Student: What surface of the target does this binder cover?

Tutor: It lies along a strand and the neighboring loops of a retropepsin-like aspartic protease from Cyanophyceae. The structures and changes in binding we discuss are all predictions, not measurements.

Student: The target sequence is: SCLRIRLSIVFETRLPWHDWQPNYHVKLKHRDIEMSTTMLVDSGAELSLISFKVGQDLGYALADAESKLLAETIGGRVEYVLRNVEMTIDEHSFIAAVAWLQTNTGGEQLLLGREVVFDKFNIEFRQADEQIIFTWRADN

The starting minibinder, of 65 residues, is: MRNLVQEALLYARNPDIHVKYYADDRTFEVELKFGDETRVFRYRADEEPPLDEDDREFLREVARN

Here is the predicted structure of the unmutated complex.
Amino acid sequence: SCLRIRLSIVFETRLPWHDWQPNYHVKLKHRDIEMSTTMLVDSGAELSLISFKVGQDLGYALADAESKLLAETIGGRVEYVLRNVEMTIDEHSFIAAVAWLQTNTGGEQLLLGREVVFDKFNIEFRQADEQIIFTWRADN
Amino acid sequence: MRNLVQEALLYARNPDIHVKYYADDRTFEVELKFGDETRVFRYRADEEPPLDEDDREFLREVARN
């Protein structure tokens, strides 16, 4: 392949001592298909990630001969491809690259990672108040 | 991969935690309160936090509650 991206995806599907996970409302759009969903804000993830099913629901398809990328996870290696999706967070819309998983794992976790998103917002996590605050910075 | 500050945040049983991320310089500022002590950790998002052994022991204690 012409580009090799090392993506370190760490899934924490169970944290029995935390009632609050830093989930945030995100609208995803591809062409005429919109989906309002909840994504885990994961500062440890370099790239946002959508599950195989979510990508299908948004209308993405894998091209014939398209090369897949590999990511290392706690559960082993998973394959993914890159797609551009329109994200809307708190009335701000922008295009972001996401990893679209090609492996149907048992988890349906959606991750909001650093690439693009963390360049556009200051982000504050107030765990005691169970609150996340995004402040738009891309216009400045 | 998560750094040691992020790991402490995930495993803390009784967290009094406040995290700020600043897009302009891609920096985290993590405030942790534990017992009578408050510590602030500042580090760039793509670098390891500069932690000495006292910081590491504090973070381990936070993770234990």

How does the binder fare with Leu9Gly, Ile17Tyr and Val19Tyr? Leu9 grazes target His18, while Ile17 and Val19, in the first strand, pair backbones with target Gln127 and Phe125.

Tutor: The prediction is about level, so the start remains the working design. The binder shifts and Gly9 has no lasting contact, but both tyrosines keep the pairing, and Tyr19 reaches target Ser43. Preserved pairing may explain the tolerance.

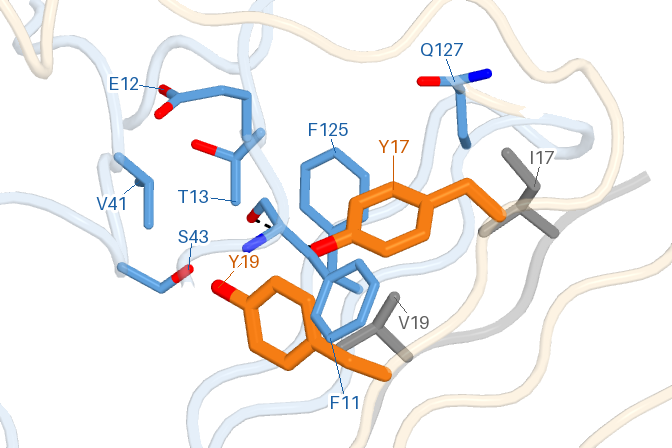
Ile17Tyr and Val19Tyr near target Ser43, Phe125 and Gln127, with old side chains gray, new ones orange and target residues blue. Throughout, dashed lines are the polar contacts of just the one model drawn; the description keeps to bonds found in a majority of the models.

Student: What about Tyr11Phe, Arg13Leu and Tyr21Ile? Tyr11 and Arg13 rest on target Trp17. Tyr21 lies against target Phe118 and Ile123, hydrogen-bonding to both backbones.

Tutor: This mutant comes out far behind, with no reliable placement on the target. Losing Tyr21's ring and hydroxyl is a plausible cause, but the three mutations cannot be separated.

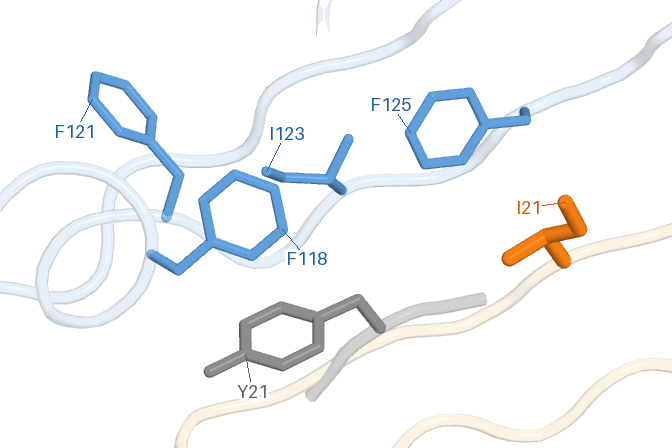
Tyr21Ile, overlaid on the earlier pose, near target Phe118 and Ile123.

Student: And Asp16Asn? Asp16, in the first strand, only brushes target Ala128.

Tutor: It comes out ahead in the prediction and is kept. Asn16 holds no steady contact, but the binder shifts: Arg13 leaves target Trp17 for a salt bridge with target Glu130, and Ile17 loses its backbone pairing. Any benefit from removing the charge seems indirect.

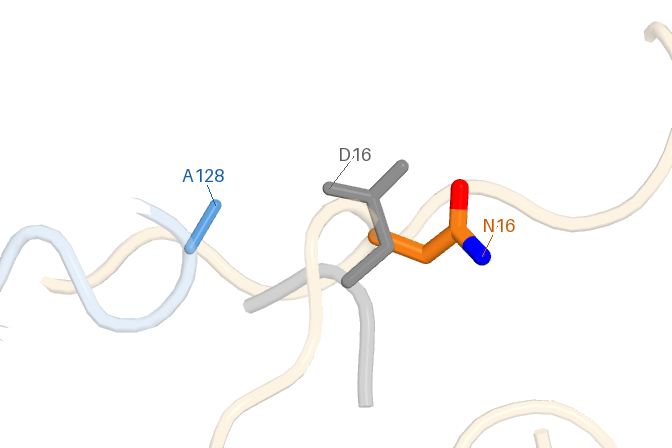
Asp16Asn beside target Ala128.

Student: Phe34, in the second strand, has no regular target partner. What does Phe34Leu do?

Tutor: Predicted binding is about unchanged, and Phe34 stays. Leucine finds no partner either, probably because the position is outside the interface.

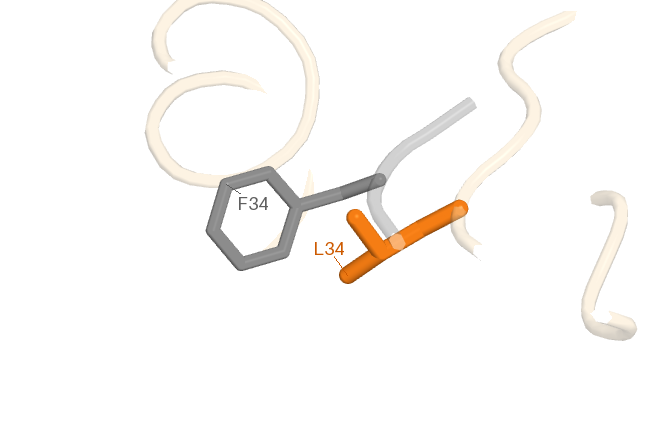
Phe34Leu, with no target residue close enough to draw.

Student: How about Val5Ala, Ile17Val and Tyr22Asp? Val5, in the first helix, has no steady contact, Ile17 rests on target Gln127, and Tyr22 grazes target Asn122.

Tutor: Together they come out ahead and enter the working design. The binder shifts again, and Val17 restores backbone pairing with target Gln127. Ala5 skims target Ser43, and Asp22 still grazes target Asn122. Binder Asn3 gains target Ser43 and Gly44, while Arg13 loses its salt bridge. Better seating may explain the gain, though no single mutation can claim it.

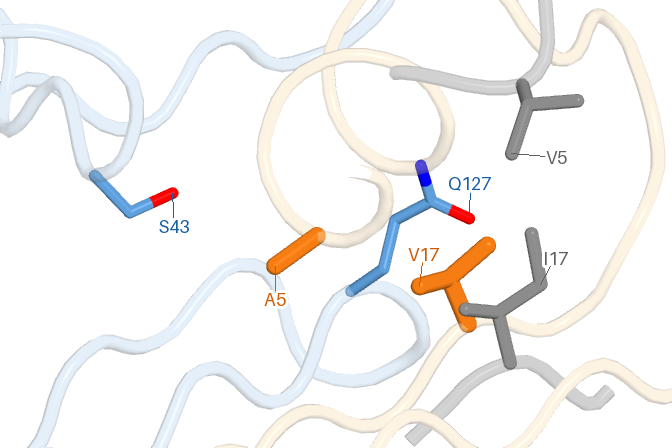
Ile17Val and Val5Ala with target Ser43 and Gln127.

Student: What of Asn3His, His18Asn and Ala23Val? Asn3 hydrogen-bonds to target Ser43. His18 hydrogen-bonds to target Glu124 and leans on target Arg126, and Ala23 meets target Asp119 and Asn122.

Tutor: The prediction puts this mutant behind. Val23 adds contact with target Phe121 and Arg137, but His3 keeps only target Gly44, and Asn18 scarcely reaches the target strand. The lost hydrogen bonds may outweigh the added packing.

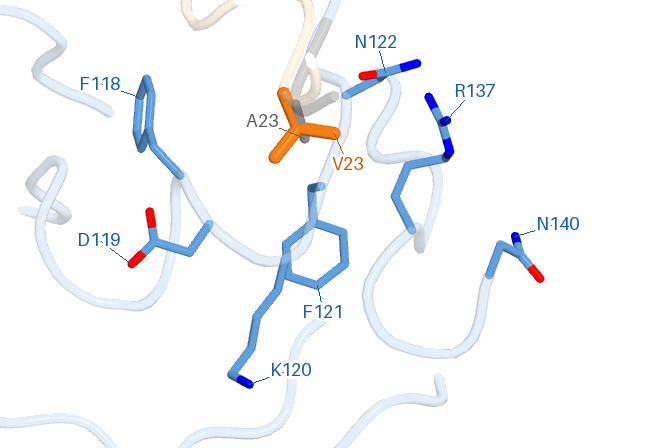
Ala23Val near target Asp119, Phe121, Asn122 and Arg137.

Student: And Asn16Asp, Tyr21His and Asp24Glu? Asn16 brushes target Gln127 and Ala128, Tyr21 bonds to target Phe118's backbone, and loop residue Asp24 forms a salt bridge with target Arg137.

Tutor: They come out behind. His21 keeps the strand pairing but loses the bond to target Phe118, Glu24 loses the salt bridge, and Asp16 has no steady partner. Binder Phe28 gains target Arg114, while Asn3 packs less. Histidine may be too short and glutamate too long, though restoring Asp16 could also contribute.

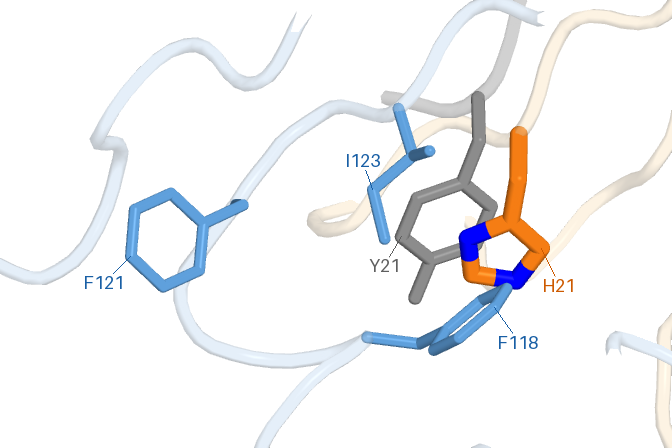
Tyr21His with target Phe118, Phe121 and Ile123.

Student: What does Phe34Leu do in the present working design, where Phe34 still lacks a target contact?

Tutor: It comes out level again and is not kept. Leu34 likewise stays off the target.

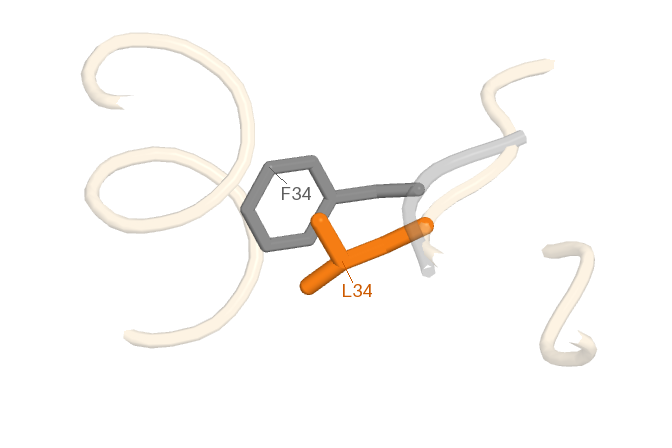
Phe34Leu, with no target residue within drawing range.

Student: Leu10, in the first helix, sits against target Pro22. What happens with Leu10Pro?

Tutor: It falls far behind in the prediction, and no dependable binding arrangement emerges. Proline lacks the backbone hydrogen a helix uses, so it probably distorts this one while also removing leucine's packing.

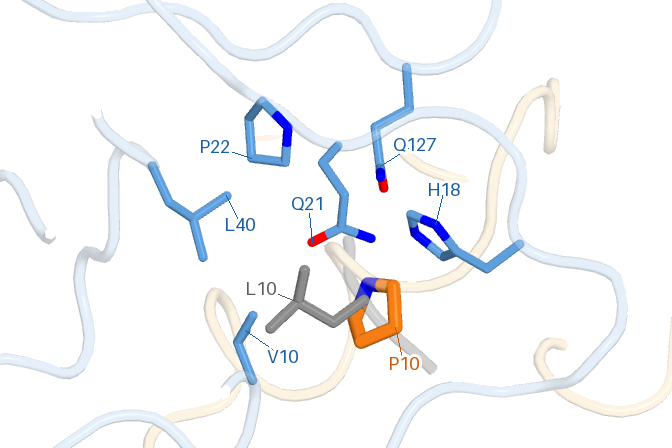
Leu10Pro near target His18, Gln21 and Pro22.

Student: And Val17Ala? Val17 both packs against and hydrogen-bonds to target Gln127.

Tutor: This mutant comes out far behind. The binder moves, and Ala17 only skims target Phe125 and Gln127. Since valine, isoleucine and, in combination, tyrosine are tolerated, the strand seems to need more bulk here than a methyl group.

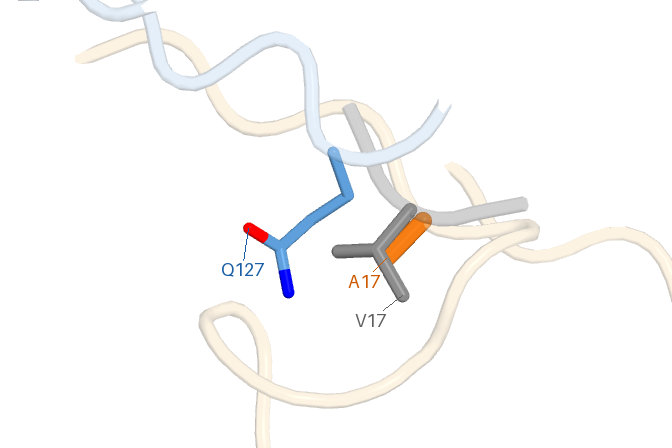
Val17Ala beside target Gln127.

Student: What about His18Asn, Val19Asn and Arg26Thr? His18 bonds to target Glu124, Val19 pairs with target Phe125, and Arg26, in the second strand, forms a salt bridge with target Asp119.

Tutor: The prediction leaves them far behind, without a trustworthy pose. Placing polar asparagine against phenylalanine, shortening residue 18 and removing the positive charge could each hurt.

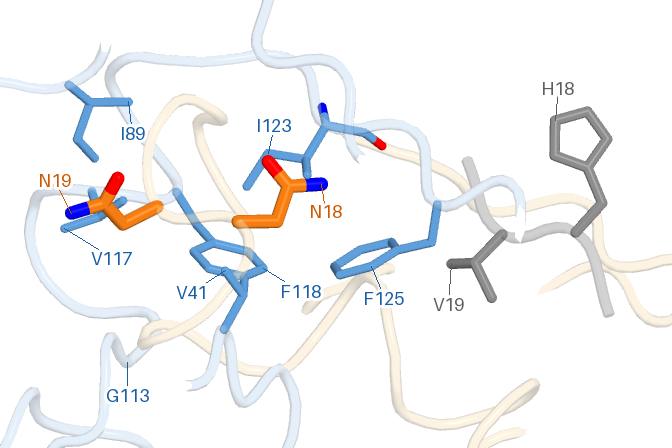
His18Asn and Val19Asn, overlaid on the earlier pose, near target Ile123 and Phe125.

Student: Pro15, in the loop before the first strand, lightly touches target Gln127. How does Pro15Gly fare?

Tutor: It comes out ahead and joins the working design. Gly15 only brushes target His18 and Gln127, so contacts do not explain the gain. A more flexible loop may let helix and strand settle together.

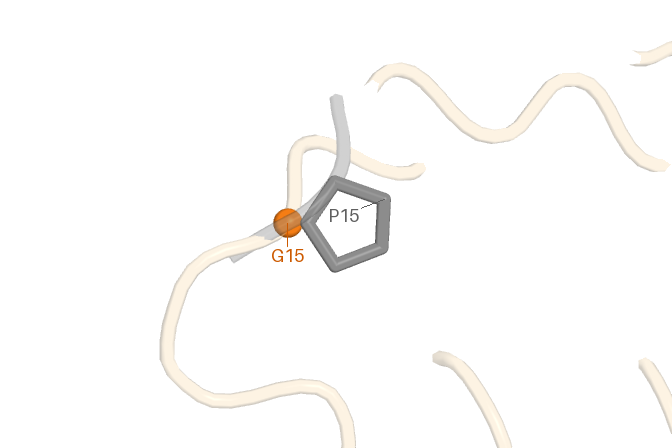
Pro15Gly, with no target residue near enough to show.

Student: And Asp22Asn, where Asp22 grazes target Asn122?

Tutor: The two are about even in the prediction, so Asp22 stays. Asn22 makes the same glancing contact, suggesting that charge matters little here.

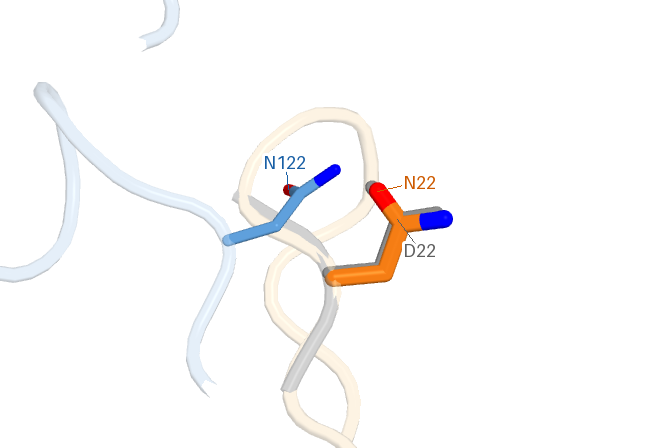
Asp22Asn beside target Asn122.

Student: How about Met1Asn, Ala12Gln and Val19Tyr? Met1 skims target Arg6, Ala12 skims target Phe11 and His18, and Val19 lies on target Phe125.

Tutor: That combination comes out far behind. Asn1 bonds to target Arg6, Gln12 brushes target Gln127, and Tyr19 stays paired. However, the binder shifts, and its Asn3 and Gln6 lose hydrogen bonds to target Ser43 and Val41, which may be the cost. Tyr19 is tolerated in an earlier mutant, so it cannot simply take the blame.

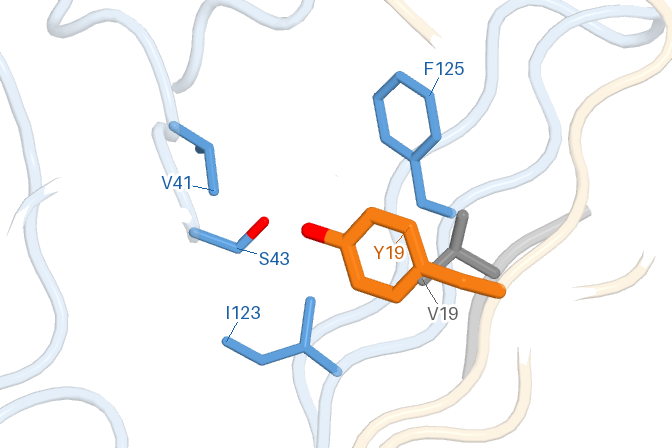
Val19Tyr near target Val41, Ser43 and Phe125.

Student: What of Arg2Tyr, His18Tyr and Leu59Lys? Arg2 rests on target Arg6, His18 on target Glu124 and Arg126, and Leu59, in the second helix, on target Phe11.

Tutor: They come out behind in the prediction. Tyr18 preserves histidine's contacts and hydrogen bonds appear elsewhere, but Tyr2 and Lys59 lose their partners. Charged lysine is probably a poor substitute for leucine beside an aromatic ring.

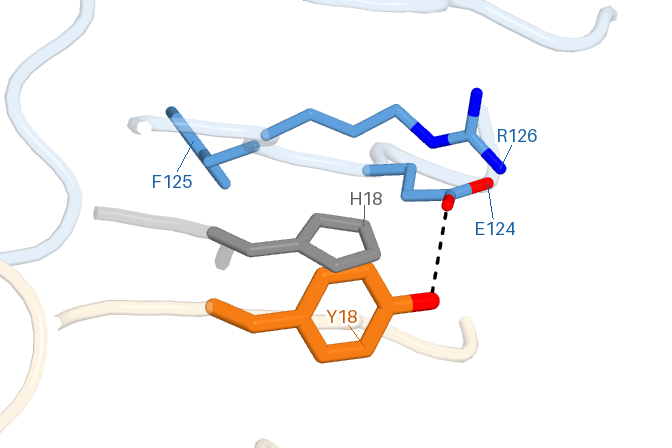
His18Tyr with target Glu124, Phe125 and Arg126.

Student: And Arg2Pro alone, at that contact with target Arg6?

Tutor: The result is roughly a tie, and Arg2 stays. Pro2 only grazes target Arg4, while binder Gln6 and Glu7 gain bonds to the backbones of target Ser43 and Val10. Arginine's contact appears dispensable, or is compensated.

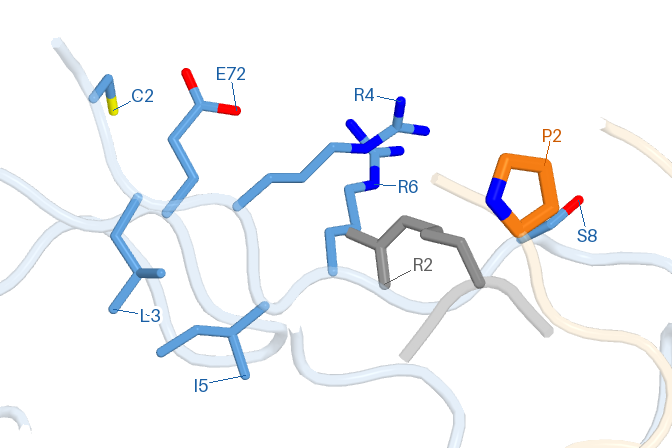
Arg2Pro near target Arg4 and Arg6.

Student: Ala8, in the first helix, just reaches target Phe11 and Gln127. What does Ala8Gly do?

Tutor: It lands far behind in the prediction. Gly8 has no lasting contact, binder Asn3 loses its packing, and Gln6 loses its bond to target Val41. Glycine probably loosens the helix that positions them.

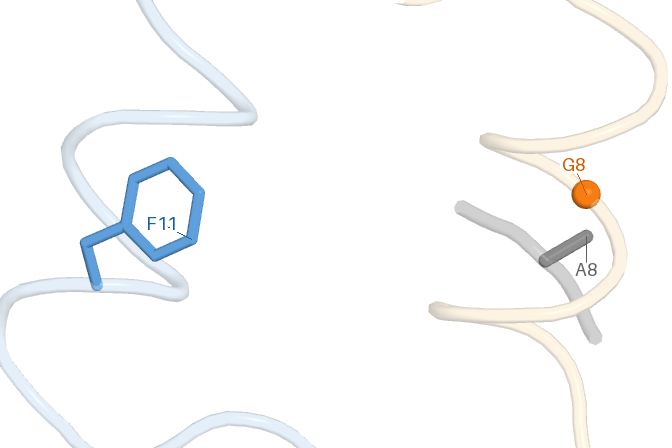
Ala8Gly beside target Phe11.

Student: How about Leu9Val, His18Met and Val19Leu? Leu9 and Val19 both lie against target Phe125, Leu9's backbone bonds to target Gln127, and His18 bonds to target Glu124.

Tutor: This mutant comes out far behind. Val9 and Leu19 still meet target Phe125, and contacts appear elsewhere, but Val9 and Met18 lose those hydrogen bonds. That loss, or valine's poor fit in helices, may be responsible.

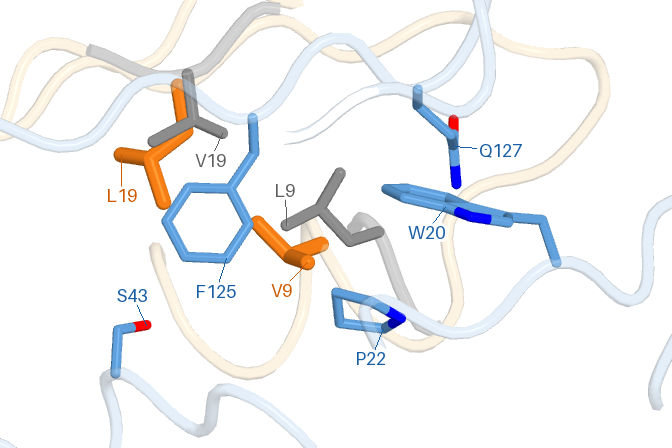
Leu9Val and Val19Leu near target Pro22, Phe125 and Gln127.

Student: Which design is best overall?

Tutor: The one carrying Val5Ala, Pro15Gly, Asp16Asn, Ile17Val and Tyr22Asp, which comes out far ahead of the start, with a confidently predicted interface. Its sequence is: MRNLAQEALLYARNGNVHVKYDADDRTFEVELKFGDETRVFRYRADEEPPLDEDDREFLREVARN

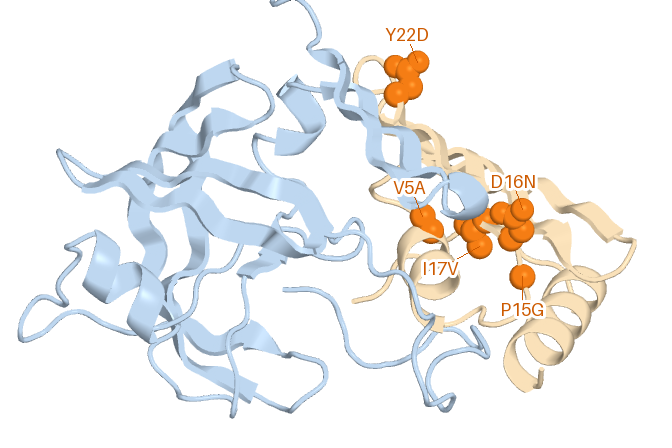
The final complex, with the target pale blue, the binder pale orange and side chains that differ from the start as orange spheres.

Student: So what does this target want from a binder?

Tutor: The predictions favor a strand whose residues 17, 19 and 21 pair with target Gln127, Phe125 and Ile123. They favor valine at 17 and 19, a hydrogen-bonding ring such as histidine at 18 facing target Glu124, and tyrosine at 21 reaching target Phe118. Binder Asp24 and Arg26 complement the charges of target Arg137 and Asp119.

Beside the strand, polar Asn3 and Gln6 bond to the target around Val41 and Ser43, Leu9 covers target Phe125, and nonpolar Leu59, Val62 and Ala63 cover target Phe11. Many of these preferences rest on combined mutations or modelled contacts alone.

Single mutations give the clearest guidance: the predictions favor glycine over proline at 15 and asparagine over aspartate at 16, and they disfavor alanine at 17 and helix-breaking residues at 8 and 10.